Client: The target is a PepSY domain-containing protein from Actinomycetaceae.

Target sequence: MSWPHISVEIDQSHTIKTIISGLTTYLEAPTLAEARQKASAYIGQYATKLGRTLTVKVSDPEGKWTIKVAPDGTVSGLPTVKRSFFARKRSRHAR

Starting nanobody: QVKLQESGGGLVQPGESLTLSCAVSVRISSLSSLGWYRQAPGKQREMVASITSSGSTIYLDSVKGRFTVSRDNTKNTVKLQMNSLKPEDTAIYYCNALLFEGWSSDNYWGQGTQVTVSS

The two are predicted to dock like this:
Amino acid sequence: MSWPHISVEIDQSHTIKTIISGLTTYLEAPTLAEARQKASAYIGQYATKLGRTLTVKVSDPEGKWTIKVAPDGTVSGLPTVKRSFFARKRSRHAR
Amino acid sequence: QVKLQESGGGLVQPGESLTLSCAVSVRISSLSSLGWYRQAPGKQREMVASITSSGSTIYLDSVKGRFTVSRDNTKNTVKLQMNSLKPEDTAIYYCNALLFEGWSSDNYWGQGTQVTVSS
Repeated sequence: MSWPHISVEIDQSHTIKTIISGLTTYLEAPTLAEARQKASAYIGQYATKLGRTLTVKVSDPEGKWTIKVAPDGTVSGLPTVKRSFFARKRSRHAR
Repeated sequence: QVKLQESGGGLVQPGESLTLSCAVSVRISSLSSLGWYRQAPGKQREMVASITSSGSTIYLDSVKGRFTVSRDNTKNTVKLQMNSLKPEDTAIYYCNALLFEGWSSDNYWGQGTQVTVSS
């Protein structure tokens, strides 16, 4: 169990619903890619306040992930359900 | 691979303004977000401002209304306009870039530029 409990839901309109310890904040972005970036930056600020990397449960139109957001904004994650090849499939076979 | 070079730091009095600039070695339109972090002595590095390719921004609460991040695709730079500076803003300011692929990112940093606001 990761504490604090943090979740992010991005809908088809790219509205970002963040829940941090029960507190809901909504953000907007014009694309899914920018929604991910904006959510990550927002959570990164909270990671800085706590002085550690945070674990976040994420749902977006392409799937579900558990991600880690570091205080410097660095994000890493693995899909919880394989619904899309987008997150890990770009040009990696060549390396 | 991505090189970032800050400029514009210096020593100023409280209430004065500074503009920080960051030159980027790749087209800034190819990066997911650009921004500024700062680190004061004895404190953690913290995000000050972030801007996406579409111009969407996030600011540290304590700088909202005083600082403005902007990007200039023609000059291939990102800037931080810092108004109404306070001694608490004294820090090394770092230009930062993120490149996202899905929910994974690579992080790039400049060398930092000192901003000192004397009380």

Consultant: All structures and binding effects discussed here are computed predictions, not measurements.

Client: Is my colleague right that the binder mutant Ser53Thr+Gly102Ala binds more poorly than the starting design?

Consultant: Yes, it is predicted to bind more weakly, so the start remains our baseline. Ser53 hydrogen-bonds to the target's Glu34, whereas threonine only grazes it. Position 102 stays marginal to target Arg36, although the binder's Phe100 gains contact there. The lost bond may explain the decline, but neither mutation is isolated.

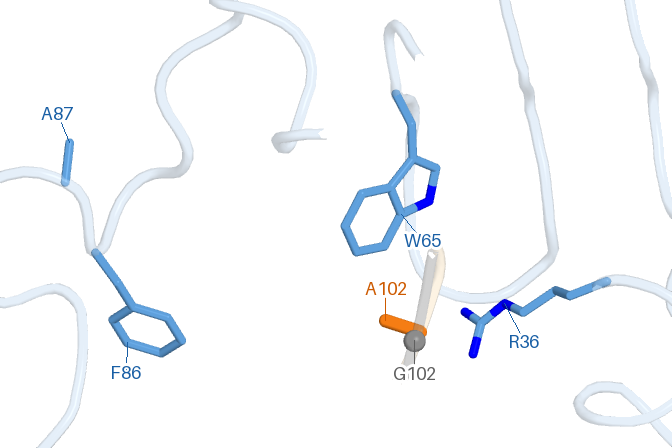
Gly102Ala with target Arg36 and Trp65, showing the old side chain in gray, the new in orange and target residues in blue. Only one of the repeated predictions is pictured each time, with dashes for its possible hydrogen bonds; a bond that most other predictions lack is treated as absent in the text.

Client: Any binding penalty from Ser54Asp+Ile58Ala+Ser105Trp?

Consultant: Yes, a large predicted penalty. In the baseline, Ser54 hydrogen-bonds to target Glu34, Ile58 rests against target Lys38, and Ser105 bonds to the backbone of target Val75. The mutant cannot be placed reliably, so repulsion between Asp54 and Glu34 is only a possibility.

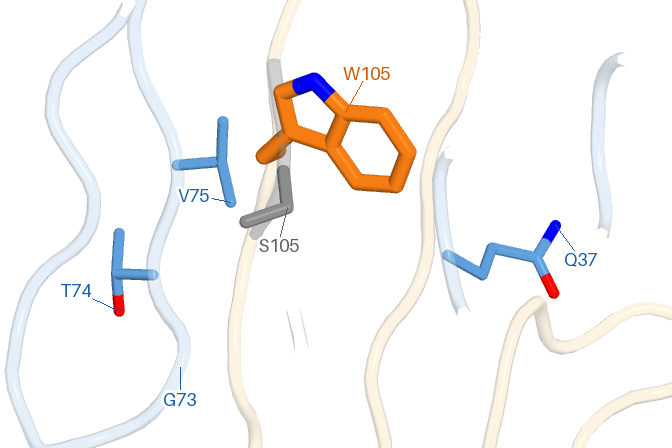
Ser105Trp overlaid on the baseline pose, with target Thr74 and Val75.

Client: Would Glu101Trp+Asn107Arg compromise the binder's hold?

Consultant: Yes, the modelled hold is far weaker. Glu101 has no lasting contact, but Asn107 hydrogen-bonds to the target's Asp72 and Thr74. That makes the long arginine the likelier cause, though there is no dependable structure to check.

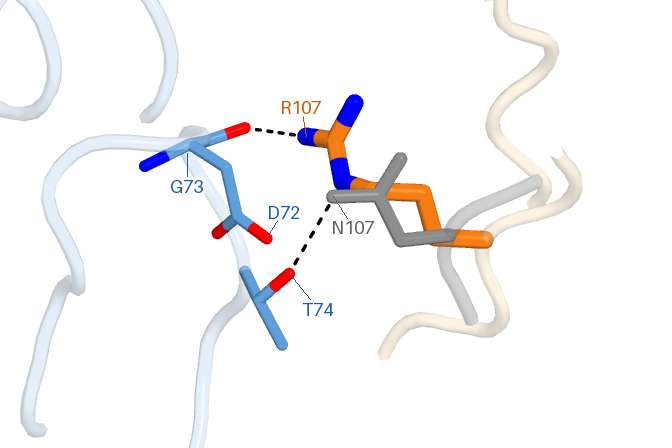
Asn107Arg with target Asp72, Gly73 and Thr74.

Client: How does Tyr59Leu+Asn107His compare with the baseline in affinity?

Consultant: Its predicted affinity falls far short. Leu59 keeps the backbone hydrogen bond to target Gln45. His107 lies against target Gly73 and Thr74 and bonds to the latter, but loses asparagine's bonds to Asp72. That shift may matter, though the tyrosine's removal could contribute.

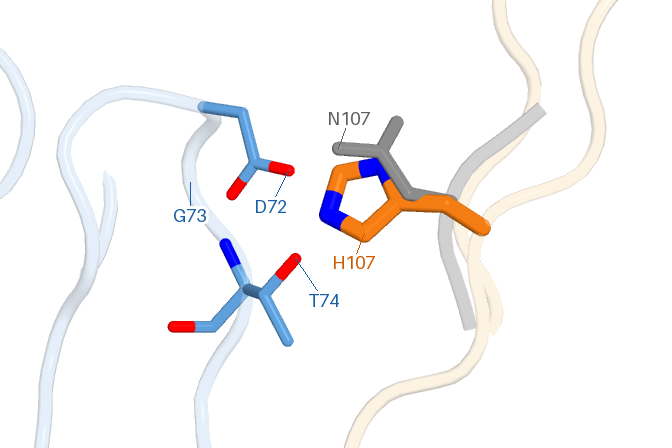
Asn107His with target Asp72, Gly73 and Thr74.

Client: Sort Asn107Tyr into a bin: stronger binder, weaker binder or no change.

Consultant: A much weaker binder in the prediction, with no trustworthy placement. Here position 107 alone is responsible. Together with the arginine and histidine mutants, this suggests that the spot beside target Asp72 and Thr74 suits a compact polar side chain.

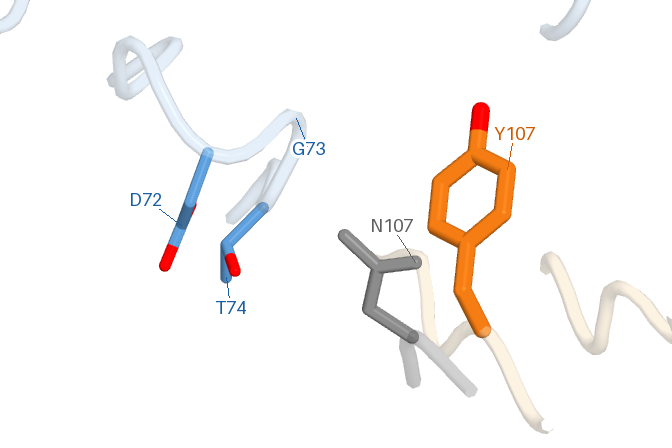
Asn107Tyr with target Asp72, Gly73 and Thr74.

Client: My colleague expects Ser54Ile+Ile58Ala+Asp106Glu to bind more poorly than the baseline. Is that so?

Consultant: Yes, computed binding is far poorer, and the binder's position is uncertain. The mutations remove the hydroxyl that bonds to target Glu34 and shorten the side chain against target Lys38. Either could matter more than the change at Asp106, which has no stable contact.

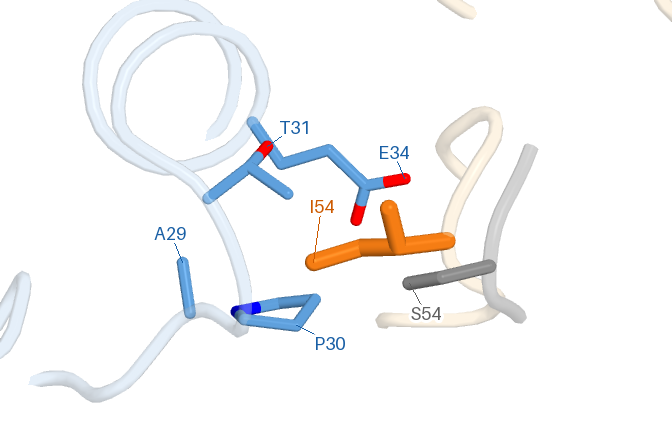
Ser54Ile overlaid on the baseline pose, with target Pro30 and Glu34.

Client: Is there a penalty for Ser54Asn+Ser56Gly+Gly102Asn?

Consultant: Yes, a heavy one is predicted. Ser54 and Ser56 normally hydrogen-bond to the target's Glu34 and Lys38 respectively, while Gly102 only skims its Arg36. Disturbing those bonds is a plausible cause, but no reliable complex emerges to confirm it.

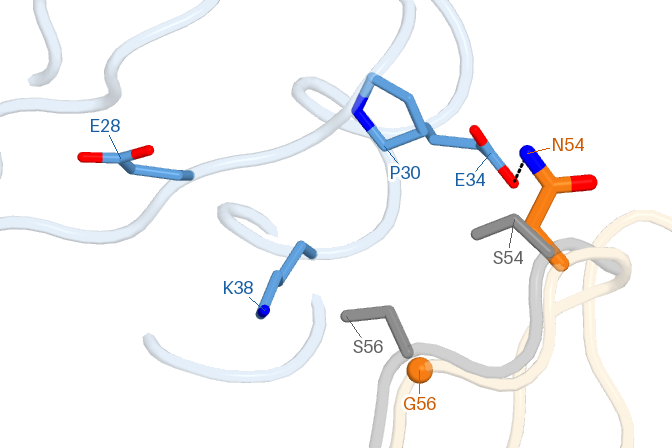
Ser54Asn+Ser56Gly with target Pro30, Glu34 and Lys38.

Client: Is Ser54Val likely to loosen the hold?

Consultant: Yes, it is expected to loosen greatly. Serine bonds to target Glu34 through both backbone and side chain, whereas valine merely leans against it. A hydroxyl can donate a hydrogen bond to a carboxylate and a hydrocarbon cannot, which probably explains the loss.

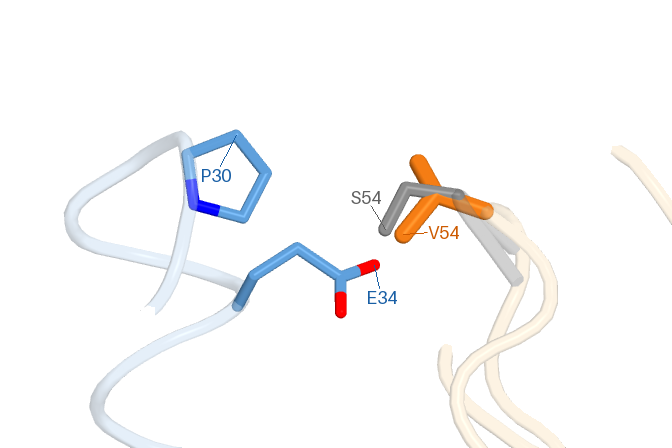
Ser54Val with target Pro30 and Glu34.

Client: Where does the affinity of Leu31Phe+Phe100Tyr stand against the baseline?

Consultant: Far below it, as modelled. Position 31 has no persistent target contact with either residue, and Tyr100 meets the target's Gln37, Ser40 and Val75 just as phenylalanine does. The contacts do not explain this result.

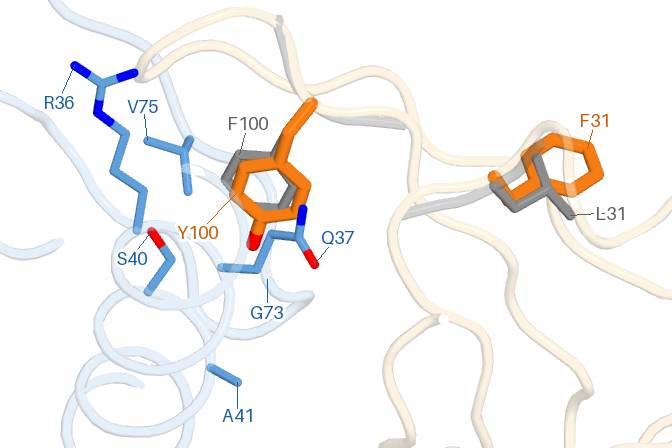
Leu31Phe+Phe100Tyr with target Gln37, Ser40 and Val75.

Client: Stronger, weaker or unchanged: where does Ser56Asp+Ser105Ile belong?

Consultant: Predicted weaker, by a wide margin. Ser56 hydrogen-bonds to target Lys38, and Ser105 to the backbone of target Val75. Aspartate could in principle pair with lysine, while isoleucine has no hydroxyl to offer. Without a credible pose, their effects remain unclear.

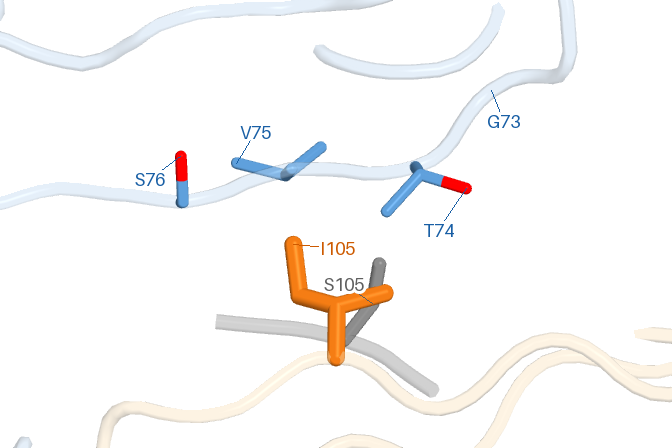
Ser105Ile overlaid on the baseline pose, with target Thr74 and Val75.

Client: Does Ser33Ala+Ile58Leu+Leu98Ala bind more poorly, as my colleague thinks?

Consultant: No, it is predicted to bind more strongly and becomes the baseline. Position 58 moves from target Lys38 to Ala41 and Tyr42, helix residues that plausibly suit a hydrophobic side chain better. Ala33 and Ala98 give up faint contacts with target Gln37 and Gly73. The binder's Trp103 gains contact with target Ala39, while its Asn107 loses the bond to the backbone of target Asp72. No single mutation can be credited.

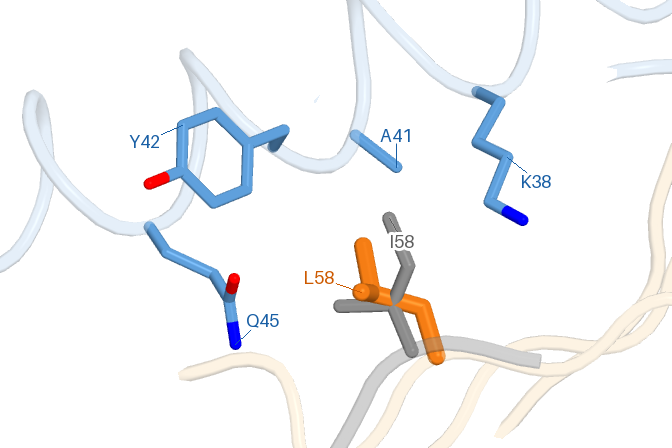
Ile58Leu with target Lys38, Ala41 and Tyr42.

Client: Any cost to binding from Thr52Asp+Leu58Phe?

Consultant: None; the prediction is a gain, and both mutations carry forward. Asp52 trades threonine's hydrogen bond to target Glu34 for a salt bridge with Lys38 and contact with Pro30. Phe58 lies against target Tyr42 and Gln45.

Elsewhere in the binder, Ser54 loses its bonds to Glu34 and settles against Pro30, Ser56 loses its bond to Lys38, Ser53 adds a backbone bond to Glu34, and Phe100 reaches target Arg36. The salt bridge and aromatic packing may together outweigh the lost bonds and the like charges of Asp52 and Glu34.

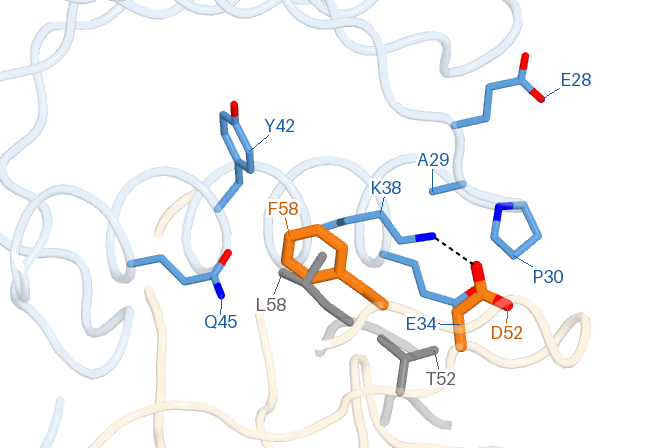
Thr52Asp+Leu58Phe with target Pro30, Glu34, Lys38, Tyr42 and Gln45.

Client: Would Asp52Gly+Ser54Asn+Ser105Asp compromise the hold?

Consultant: Yes, severely in the prediction, which leaves the pose unresolved. Glycine cannot keep the salt bridge to target Lys38, and the serines beside target Pro30 and Val75 are both replaced. Any of these could contribute.

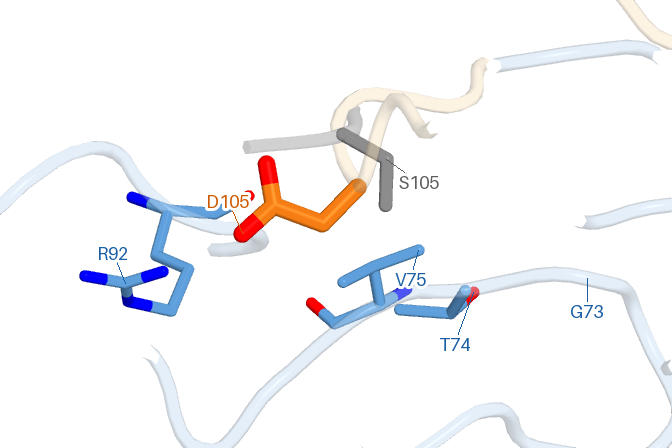
Ser105Asp overlaid on the baseline pose, with target Val75 and Arg92.

Client: How does Tyr59Ala compare with the baseline?

Consultant: Its computed affinity is about the same, and it is not kept. By now Tyr59 only brushes target Gln45, as does alanine, so the ring seems to add little. The binder's Ser32 loses contact with target Gln37 at no evident cost.

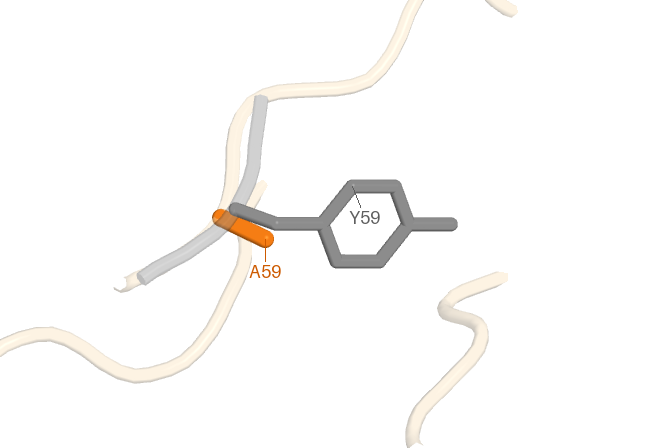
Tyr59Ala, with no target residue near enough to draw.

Client: Which bin for Asp106Tyr: stronger, weaker or no change?

Consultant: Stronger, as predicted, and it joins the baseline. Aspartate grazes target Arg92, while tyrosine has no steady partner. The binder's Ala98 gains contact with target Gln37, so the effect may be indirect, perhaps through loop shape. The contacts at 106 do not explain it.

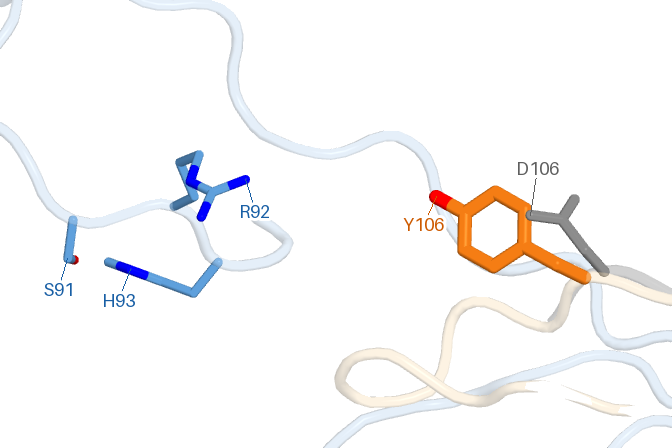
Asp106Tyr with target Ser91, Arg92 and His93.

Client: My colleague thinks Ala98Ser+Phe100Gln+Gly102Tyr binds more poorly. Do you agree?

Consultant: Yes, predicted binding is far poorer. Ser98 still meets target Gln37. Gln100 keeps target Arg36 and Gln37 and adds the target's Ala33, but loses Ser40 and Val75. Tyr102 spreads across target Arg36, Trp65, Lys82 and Phe86, hydrogen-bonding to Trp65, while the binder's Ser105 loses its bond and packing with Val75. The new contacts apparently cannot make up for those lost around Val75.

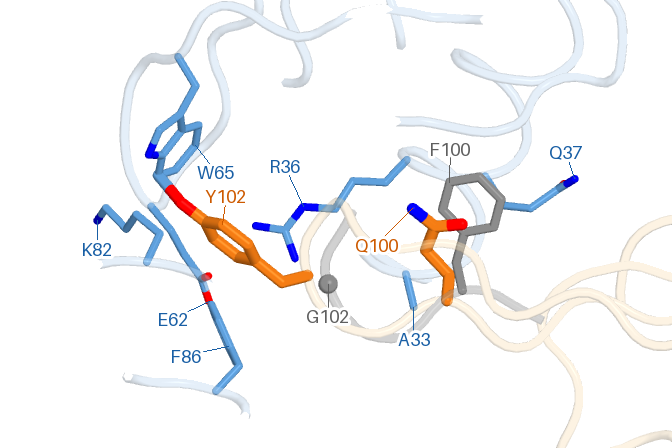
Phe100Gln+Gly102Tyr with target Arg36, Gln37, Trp65, Lys82 and Phe86.

Client: Which design is best overall?

Consultant: The one carrying Ser33Ala+Thr52Asp+Ile58Phe+Leu98Ala+Asp106Tyr. It is predicted to bind far better than the start, with a confidently modelled interface.

Final sequence: QVKLQESGGGLVQPGESLTLSCAVSVRISSLSALGWYRQAPGKQREMVASIDSSGSTFYLDSVKGRFTVSRDNTKNTVKLQMNSLKPEDTAIYYCNAALFEGWSSYNYWGQGTQVTVSS

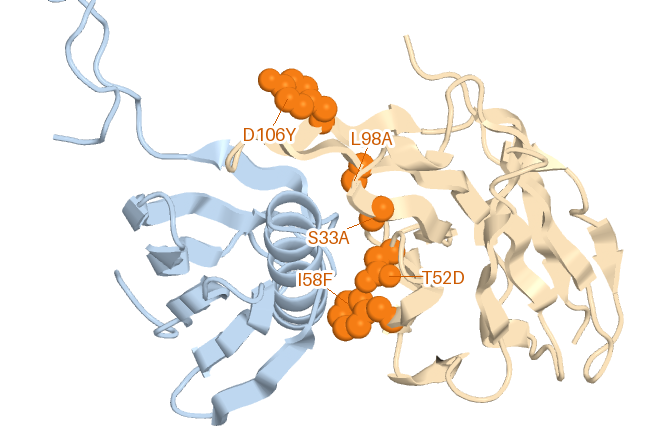
The final complex, with the target pale blue, the binder pale orange and side chains that differ from the start as orange spheres.

Client: What does this target want from a binder?

Consultant: In the binder's CDR2 loop, the predictions favor Asp52 paired with target Lys38, Ser53 hydrogen-bonded to target Glu34, and a large hydrophobic residue at 58 against target Tyr42 and Gln45, although these preferences come from combined mutations. Serine is favored at 54, beside target Pro30.

In CDR3, they favor Phe100 bridging the target's helix and Val75, Ser105 bonded to that valine's backbone, and compact Asn107 bonded to target Thr74. Tyrosine helps at 106 for unclear reasons, and the binder's small Ala33 and Ala98 fit against target Gln37. Trp103 nestles among target Ile10, Arg36, Val58, Trp65 and Ile67 and bonds to Asp60, while framework Tyr37 and Trp109 meet target Asp72. These aromatics look central, but no mutant tests them.

The predictions argue most directly against valine at 54 and tyrosine at 107. Every mutant replacing Ser54, Phe100, Ser105 or Asn107 fares far worse, usually with other mutations present, so the favored course is to preserve those residues and avoid trading their contacts for new ones elsewhere.